Q: The target is a STAS domain-containing protein from Micrococcales, possibly just one domain of it: MADANSSDSPPPAVPDHSGSVHALLESGCTRLVLSGEIDLALNSELTEAVADAEAAGLPVQVDARHVTFMDSSGIALLARLASRTPGRLTLIKPPDVVRFLLEVTRIGEMVDIVDSVVPAPAAPVPPDPA

The starting minibinder is: MSEEERERFLKMRRKVRILQGYMEIAKEIIKSEEFEEAYNKTLEKIDDDDDDSFDKWLEGLDMFLDYLLEKIEEKEEKAR

The two are predicted to dock like this:
Amino acid sequence: MADANSSDSPPPAVPDHSGSVHALLESGCTRLVLSGEIDLALNSELTEAVADAEAAGLPVQVDARHVTFMDSSGIALLARLASRTPGRLTLIKPPDVVRFLLEVTRIGEMVDIVDSVVPAPAAPVPPDPA
Amino acid sequence: MSEEERERFLKMRRKVRILQGYMEIAKEIIKSEEFEEAYNKTLEKIDDDDDDSFDKWLEGLDMFLDYLLEKIEEKEEKAR
């Protein structure tokens, strides 16, 4: 009965996804760092990142400079962040594929695209009392 | 992840990669009044049945990708 044929082995463990999302809580903002391919395979991780950002209640900066591909799951993340966190969503250095999807979906009207991550100066000029 | 979800996922990936090759034409199409009307009409249908499902967002985007690919083929034939 039942021989141990080597075809019983599953193929090598290749991750279901080749991208990542990480939430970093910084002073005054939540930074989400996206890397690689942002697609439906990351749905659980994207959902957690939105929940973390929403719980923090801070403005969100999404760093997309290392994204190589994005589909509707990444766009849904951006839309949910833009509607559920304070202020306008900042999107840092999105590649062409991300910018194209923002235009197709019209989500680009809800985001500010910036060229670099530069902390805004937190030193407002105090008013002159004299 | 089910095999059906994986195949849907790969089909959408392939559509986006094709659209990357036609970025200039696609940008013209998305600015047209015809696209704007189709976009708004599709959003209304999705919201009518909506229980805030991510899957309905994906269906809408997939339909828009198909629309764009079809219109790009039409424009490319006329531009040649």

A: Every structure and binding effect discussed here is a computed prediction rather than a measurement.

Q: The first step is Q20W. What happens?

A: The swap is computed to be favorable and becomes the parent sequence. With Gln20 in its first helix, the binder has no reliable placement on the target. Trp20 lies against the target's Asp96, Val97 and Phe100, and its broad ring probably covers that largely nonpolar patch better than a small amide can.

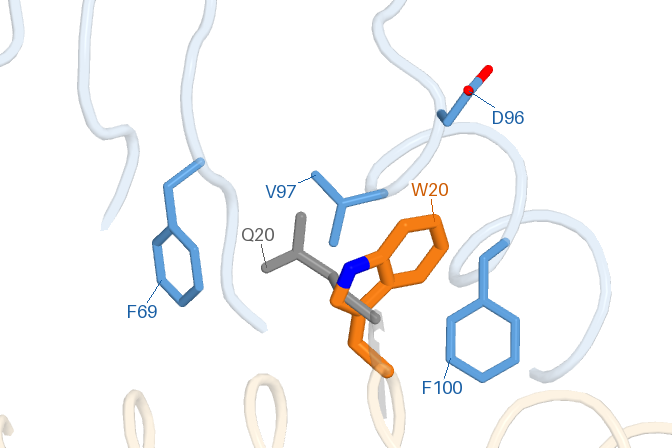
Q20W beside target Phe69, Asp96, Val97 and Phe100, with the old side chain gray, the new one orange and target residues blue. In every panel, a dashed line is a polar contact in that particular model; only those that persist from model to model count as bonds in the text.

Q: What about R13Y/L68Q?

A: This pair is computed to be strongly unfavorable, leaving no dependable bound arrangement. In the parent sequence, Arg13 of the first helix forms salt bridges with target Glu37 and Asp39 and rests on Phe69, while Leu68 of the third helix meets target Val104. Tyrosine removes the charge and glutamine makes a greasy contact polar, so either could be responsible.

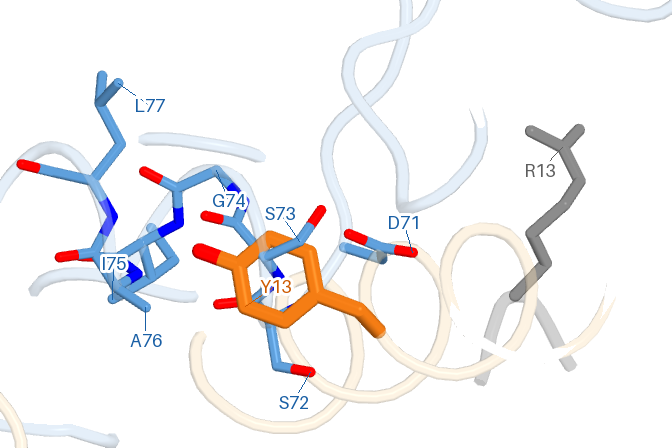
R13Y overlaid on the parent sequence's pose, with target residues Asp71 through Leu77.

Q: And F54N/L68H?

A: The result is computed to be very unfavorable, and the binder's position becomes uncertain. Its Phe54, in the third helix, lies against target Asn43, Leu46, Ser73, Ala76 and Leu77. Short, polar asparagine would probably cover that surface poorly, but histidine also replaces the leucine touching target Val104, so the effects cannot be separated.

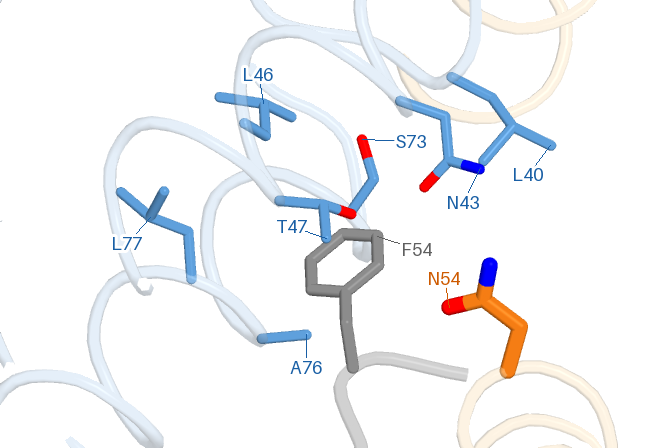
F54N placed on the parent sequence's pose near target Asn43, Leu46, Ser73, Ala76 and Leu77.

Q: How does R17T/Y39N/L65M fare?

A: Together they are computed to be highly unfavorable, with no credible docking. Beforehand, binder Arg17 leans on target Phe69, and Tyr39 in the second helix hydrogen-bonds to the backbone of target Thr105 and lies along Arg106. Binder Leu65 only grazes target Ser72 and Thr105. Threonine and asparagine may be too short to keep their contacts, though no single swap is isolated.

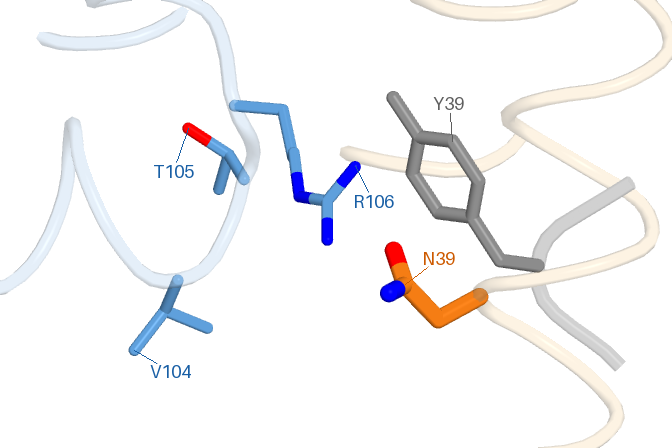
Y39N with target Val104, Thr105 and Arg106.

Q: What does D62E/L68I do?

A: It is computed to be sharply unfavorable, and the complex is no longer well defined. Binder Asp62 only brushes target Ser72, and Leu68 touches Val104. Both swaps preserve chemical character, so the contacts do not explain so large a loss. Isoleucine's branching near the backbone might suit the third helix less well.

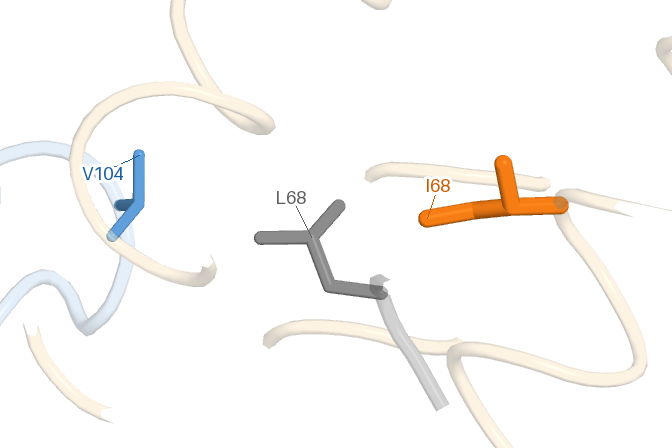
L68I superimposed on the parent sequence's pose beside target Val104.

Q: What comes of F9Y/W20Q/K27R?

A: The trio is computed to be heavily unfavorable, with no trustworthy placement. Along the binder's first helix, Phe9 contacts target Leu40 and Ala41, Trp20 covers Asp96, Val97 and Phe100, and Lys27 forms a salt bridge with Glu103. Restoring Gln20 undoes the swap that first settled the binder, which could be enough, so this says little about the other two.

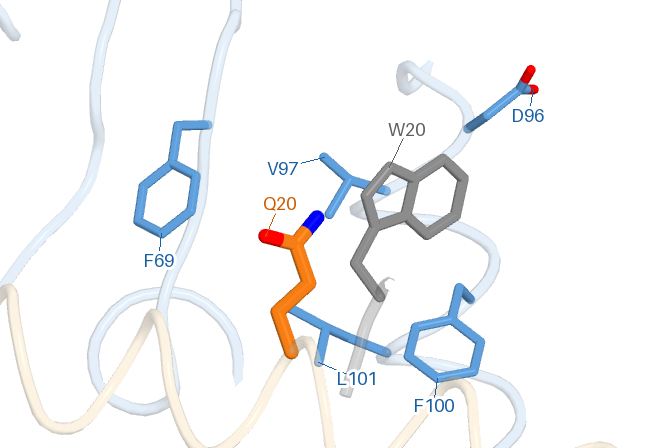
W20Q laid over the parent sequence's pose near target Asp96, Val97 and Phe100.

Q: And F9L/Y39H/W57A?

A: This step is computed to be strongly unfavorable, and the binder loses its defined position. It alters Phe9 beside target Leu40 and Ala41, Tyr39 beside Thr105 and Arg106, and the third helix's Trp57, which spans target Ala76, Ala79 and Arg80. Trading tryptophan for a methyl group removes the most surface, making it a suspect but not a proven cause.

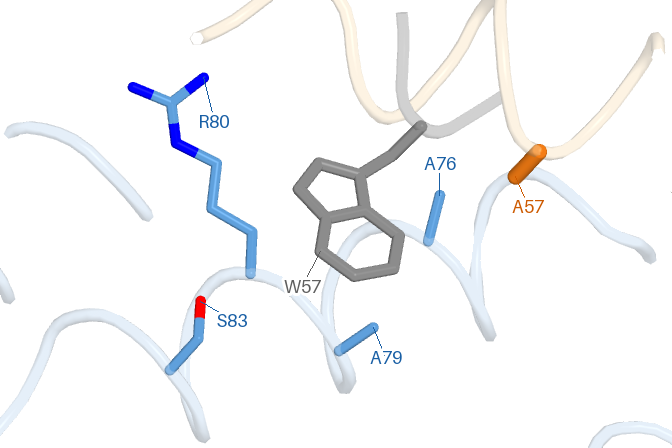
W57A set on the parent sequence's pose with target Ala76, Ala79, Arg80 and Ser83.

Q: What about L58A alone?

A: It is computed to be about neutral, so the parent sequence stays. Leu58 in the third helix presses against target Ser72 and Ser73, whereas Ala58 makes only light contact with those and Ala76. Leucine's bulk apparently adds little against these small polar residues.

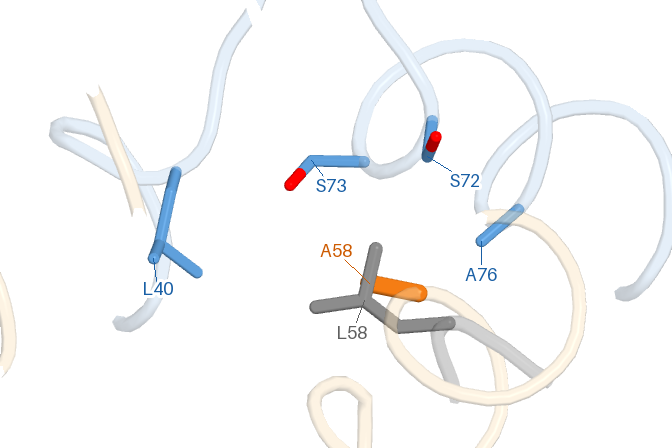
L58A near target Leu40, Ser72, Ser73 and Ala76.

Q: How does F35I/L58Y turn out?

A: A large unfavorable effect is computed, with no convincing complex. Binder Phe35, in the second helix, just skims target Arg106, and Leu58 faces Ser72 and Ser73. Since alanine is tolerated at 58, tyrosine may be too bulky there, although losing Phe35 could also disturb the binder's own fold.

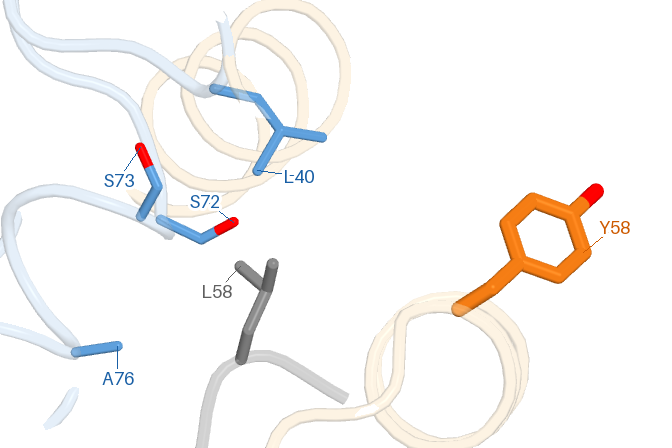
L58Y overlaid on the parent sequence's pose by target Ser72, Ser73 and Ala76.

Q: What does F54M give?

A: This swap is computed to be strongly favorable and joins the parent sequence. Met54 keeps phenylalanine's contacts with target Ala76 and Leu77, gives up Asn43, Leu46 and Ser73, and reaches Arg80. Elsewhere, binder Asp62 gains a hydrogen bond to target Ser72. A flexible nonpolar chain may let the third helix seat better than a rigid ring does, even while touching fewer residues.

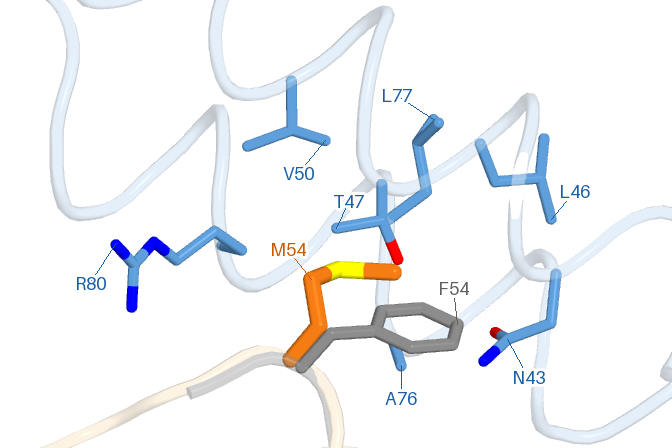
F54M among target Asn43, Leu46, Ala76, Leu77 and Arg80.

Q: And I46F?

A: It is computed to be very unfavorable, leaving the docking unresolved. Binder Ile46, in the second helix, has no persistent contact with the target, so interface contacts offer no explanation. A larger ring could upset how the binder's helices fit together.

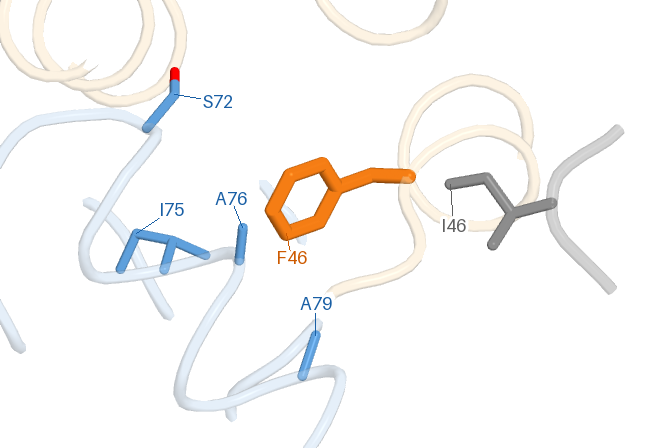
I46F placed on the parent sequence's pose, with target Ser72, Ile75, Ala76 and Ala79.

Q: What about D51S?

A: Serine here is computed to be highly unfavorable, with no reliable bound position. Binder Asp51 lies in the loop before the third helix and makes no lasting target contact, so the cause is unclear. It might shape that loop, or its charge might complement the target's arginines from a distance.

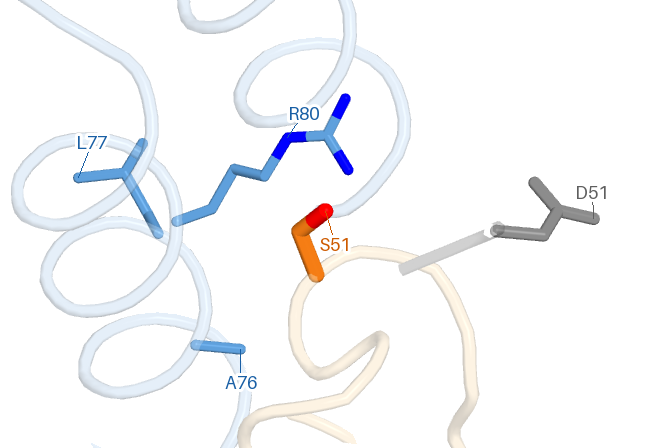
D51S superimposed on the parent sequence's pose, with target Ala76, Leu77 and Arg80.

Q: How does L19R do?

A: The swap is computed to be strongly unfavorable, and a clear placement disappears. Leu19, in the first helix, sits against target Phe100. Arginine would bring a charge into this nonpolar contact, and shielding that charge from water is probably costly.

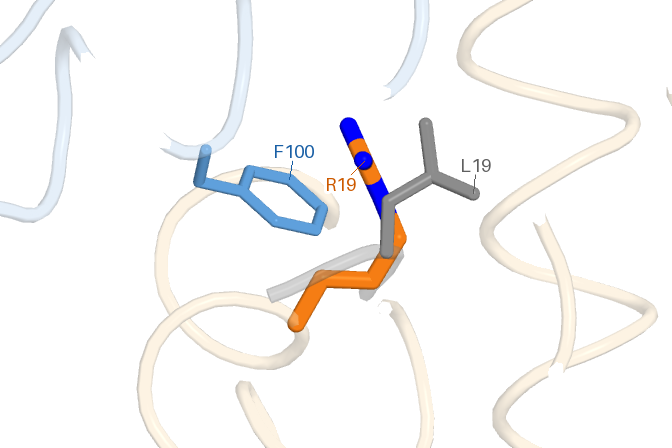
L19R next to target Phe100.

Q: And L19H/Y39M?

A: These too are computed to be very unfavorable, without a well-defined complex. Binder Leu19 loses its place on target Phe100, and Tyr39 its place on Arg106. Histidine's result fits the idea that position 19 prefers a nonpolar side chain, but losing the ring at 39 could also contribute.

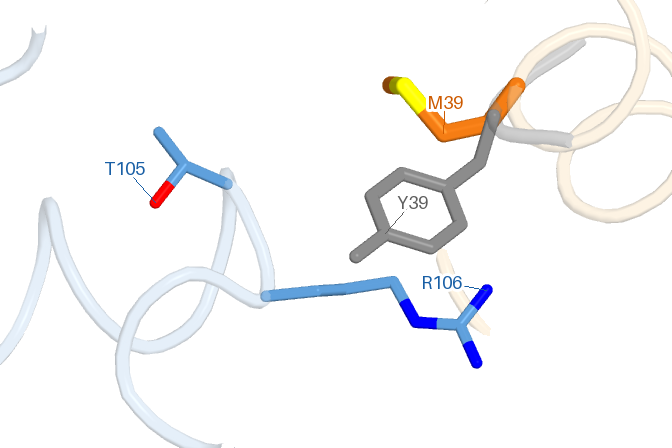
Y39M beside target Thr105 and Arg106.

Q: What follows from W57D?

A: On its own, it is computed to be severely unfavorable, with no dependable docking. Binder Trp57 covers target Ala76, Ala79 and Arg80. Aspartate could in principle pair with the arginine, but cannot cover the alanines. Together with the earlier step containing W57A, this suggests that broad nonpolar surface is what matters here.

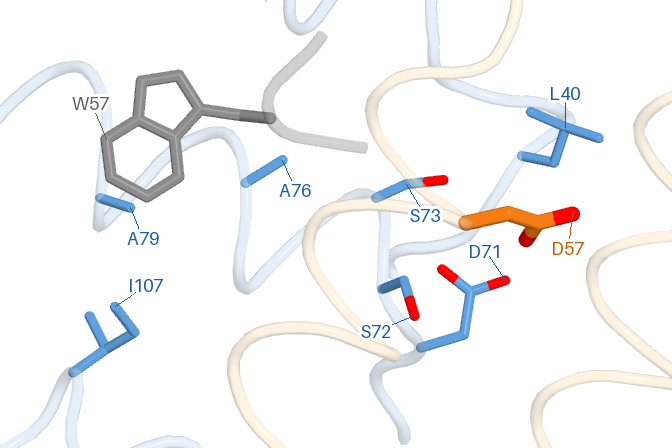
W57D laid over the parent sequence's pose, with target Ser72, Ser73, Ala76 and Ala79.

Q: What about L43M/L61F?

A: The pair is computed to be favorable, and both swaps carry forward. In the third helix, Phe61 retains leucine's contacts with target Ile75, Thr105 and Ile107 and trades Ala76 for Ala79. Binder Met54 also picks up target Val50. The ring may fill this mostly nonpolar site more fully. Binder position 43, in the second helix, has no regular target contact before or after, but an indirect contribution remains possible.

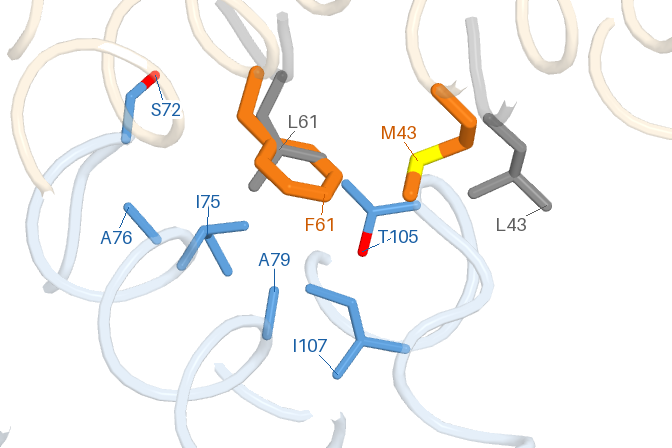
L43M/L61F with target Ile75, Ala76, Ala79, Thr105 and Ile107.

Q: How does Y39H/L58A/F64Y fare?

A: The combination is computed to be favorable and becomes the parent sequence. Binder His39 keeps tyrosine's contact with target Arg106 and hydrogen-bonds to the backbone of Thr105, which Tyr39 by now merely touches. Tyr64, in the third helix, keeps phenylalanine's contact with target Thr105 and adds Val104, including a hydrogen bond to its backbone. Ala58 holds target Ser73 but lets go of Ser72, and Phe61 gains Ala76.

There are losses too: binder Ile30 leaves target Glu103, and the hydrogen bonds from binder Asp55 to target Asn43 and from Asp62's side chain to Ser72 disappear. Since L58A was neutral earlier, the new bonds to the target's backbone plausibly explain the gain, though neither is isolated. Histidine's tolerance here also suggests that it was not the main problem in F9L/Y39H/W57A.

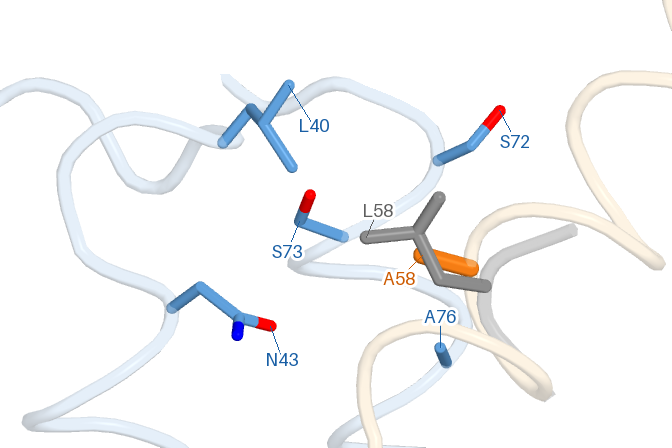
L58A with target Asn43, Ser72, Ser73 and Ala76.

Q: And M12R?

A: It is computed to make essentially no difference and is not kept. Met12, in the first helix, touches target Leu40 and Asp71, while Arg12 touches only Asp71, without a salt bridge. Binder Met1 gains contact with target Ala41, and a hydrogen bond to target Ser72 shifts from the backbone of binder Asp62 to that of Ala58. These changes may roughly cancel.

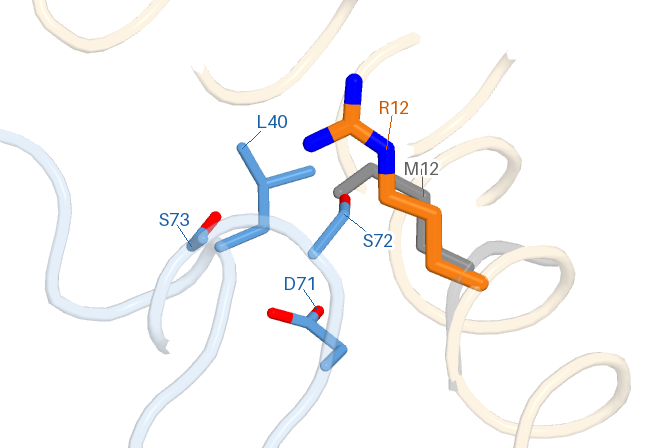
M12R near target Leu40, Asp71, Ser72 and Ser73.

Q: Which design comes out best overall?

A: The one carrying Q20W/Y39H/L43M/F54M/L58A/L61F/F64Y, which is computed to be far more favorable than the start and has a confidently predicted interface: MSEEERERFLKMRRKVRILWGYMEIAKEIIKSEEFEEAHNKTMEKIDDDDDDSMDKWAEGFDMYLDYLLEKIEEKEEKAR

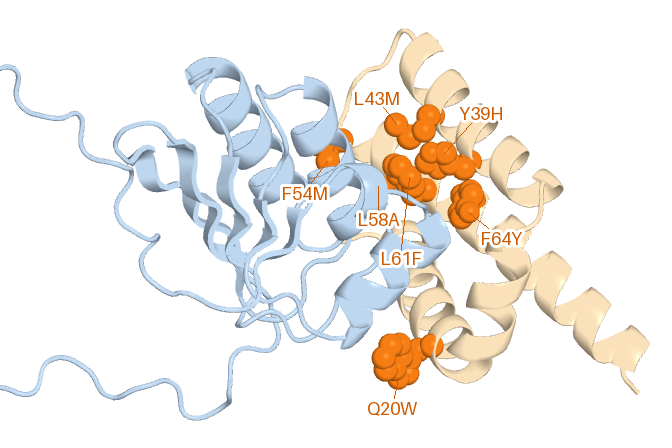
The whole final complex, with the target pale blue, the binder pale orange and side chains that differ from the start as orange spheres.

Q: What does this target want from a binder?

A: The predictions favor nonpolar coverage of two patches. On the binder's first helix, Trp20 and Leu19, joined by Met23, gather around target Phe100. On the third, flexible Met54 and aromatic Trp57 and Phe61 cover the target helix bearing Ile75, Ala76, Leu77 and Ala79. Single swaps give the clearest support at binder positions 19, 20, 54 and 57, while alanine suffices at 58.

Around these patches, the favored design matches charges: binder Arg13 with target Glu37 and Asp39, Lys27 with Glu103, and Asp52 with Arg80 and Arg84. Binder His39 and Tyr64 offer rings that hydrogen-bond to the target backbone at Thr105 and Val104, and Phe9 and Leu68 add nonpolar contacts with target Leu40 and Val104.

The predictions argue against charge at binder positions 19 and 57 and glutamine at 20. Less certainly, since those swaps came with others, they discourage a bulky ring at 58 or replacing Leu68. They also favor keeping binder Ile46 and Asp51, which matter despite having no stable contact with the target.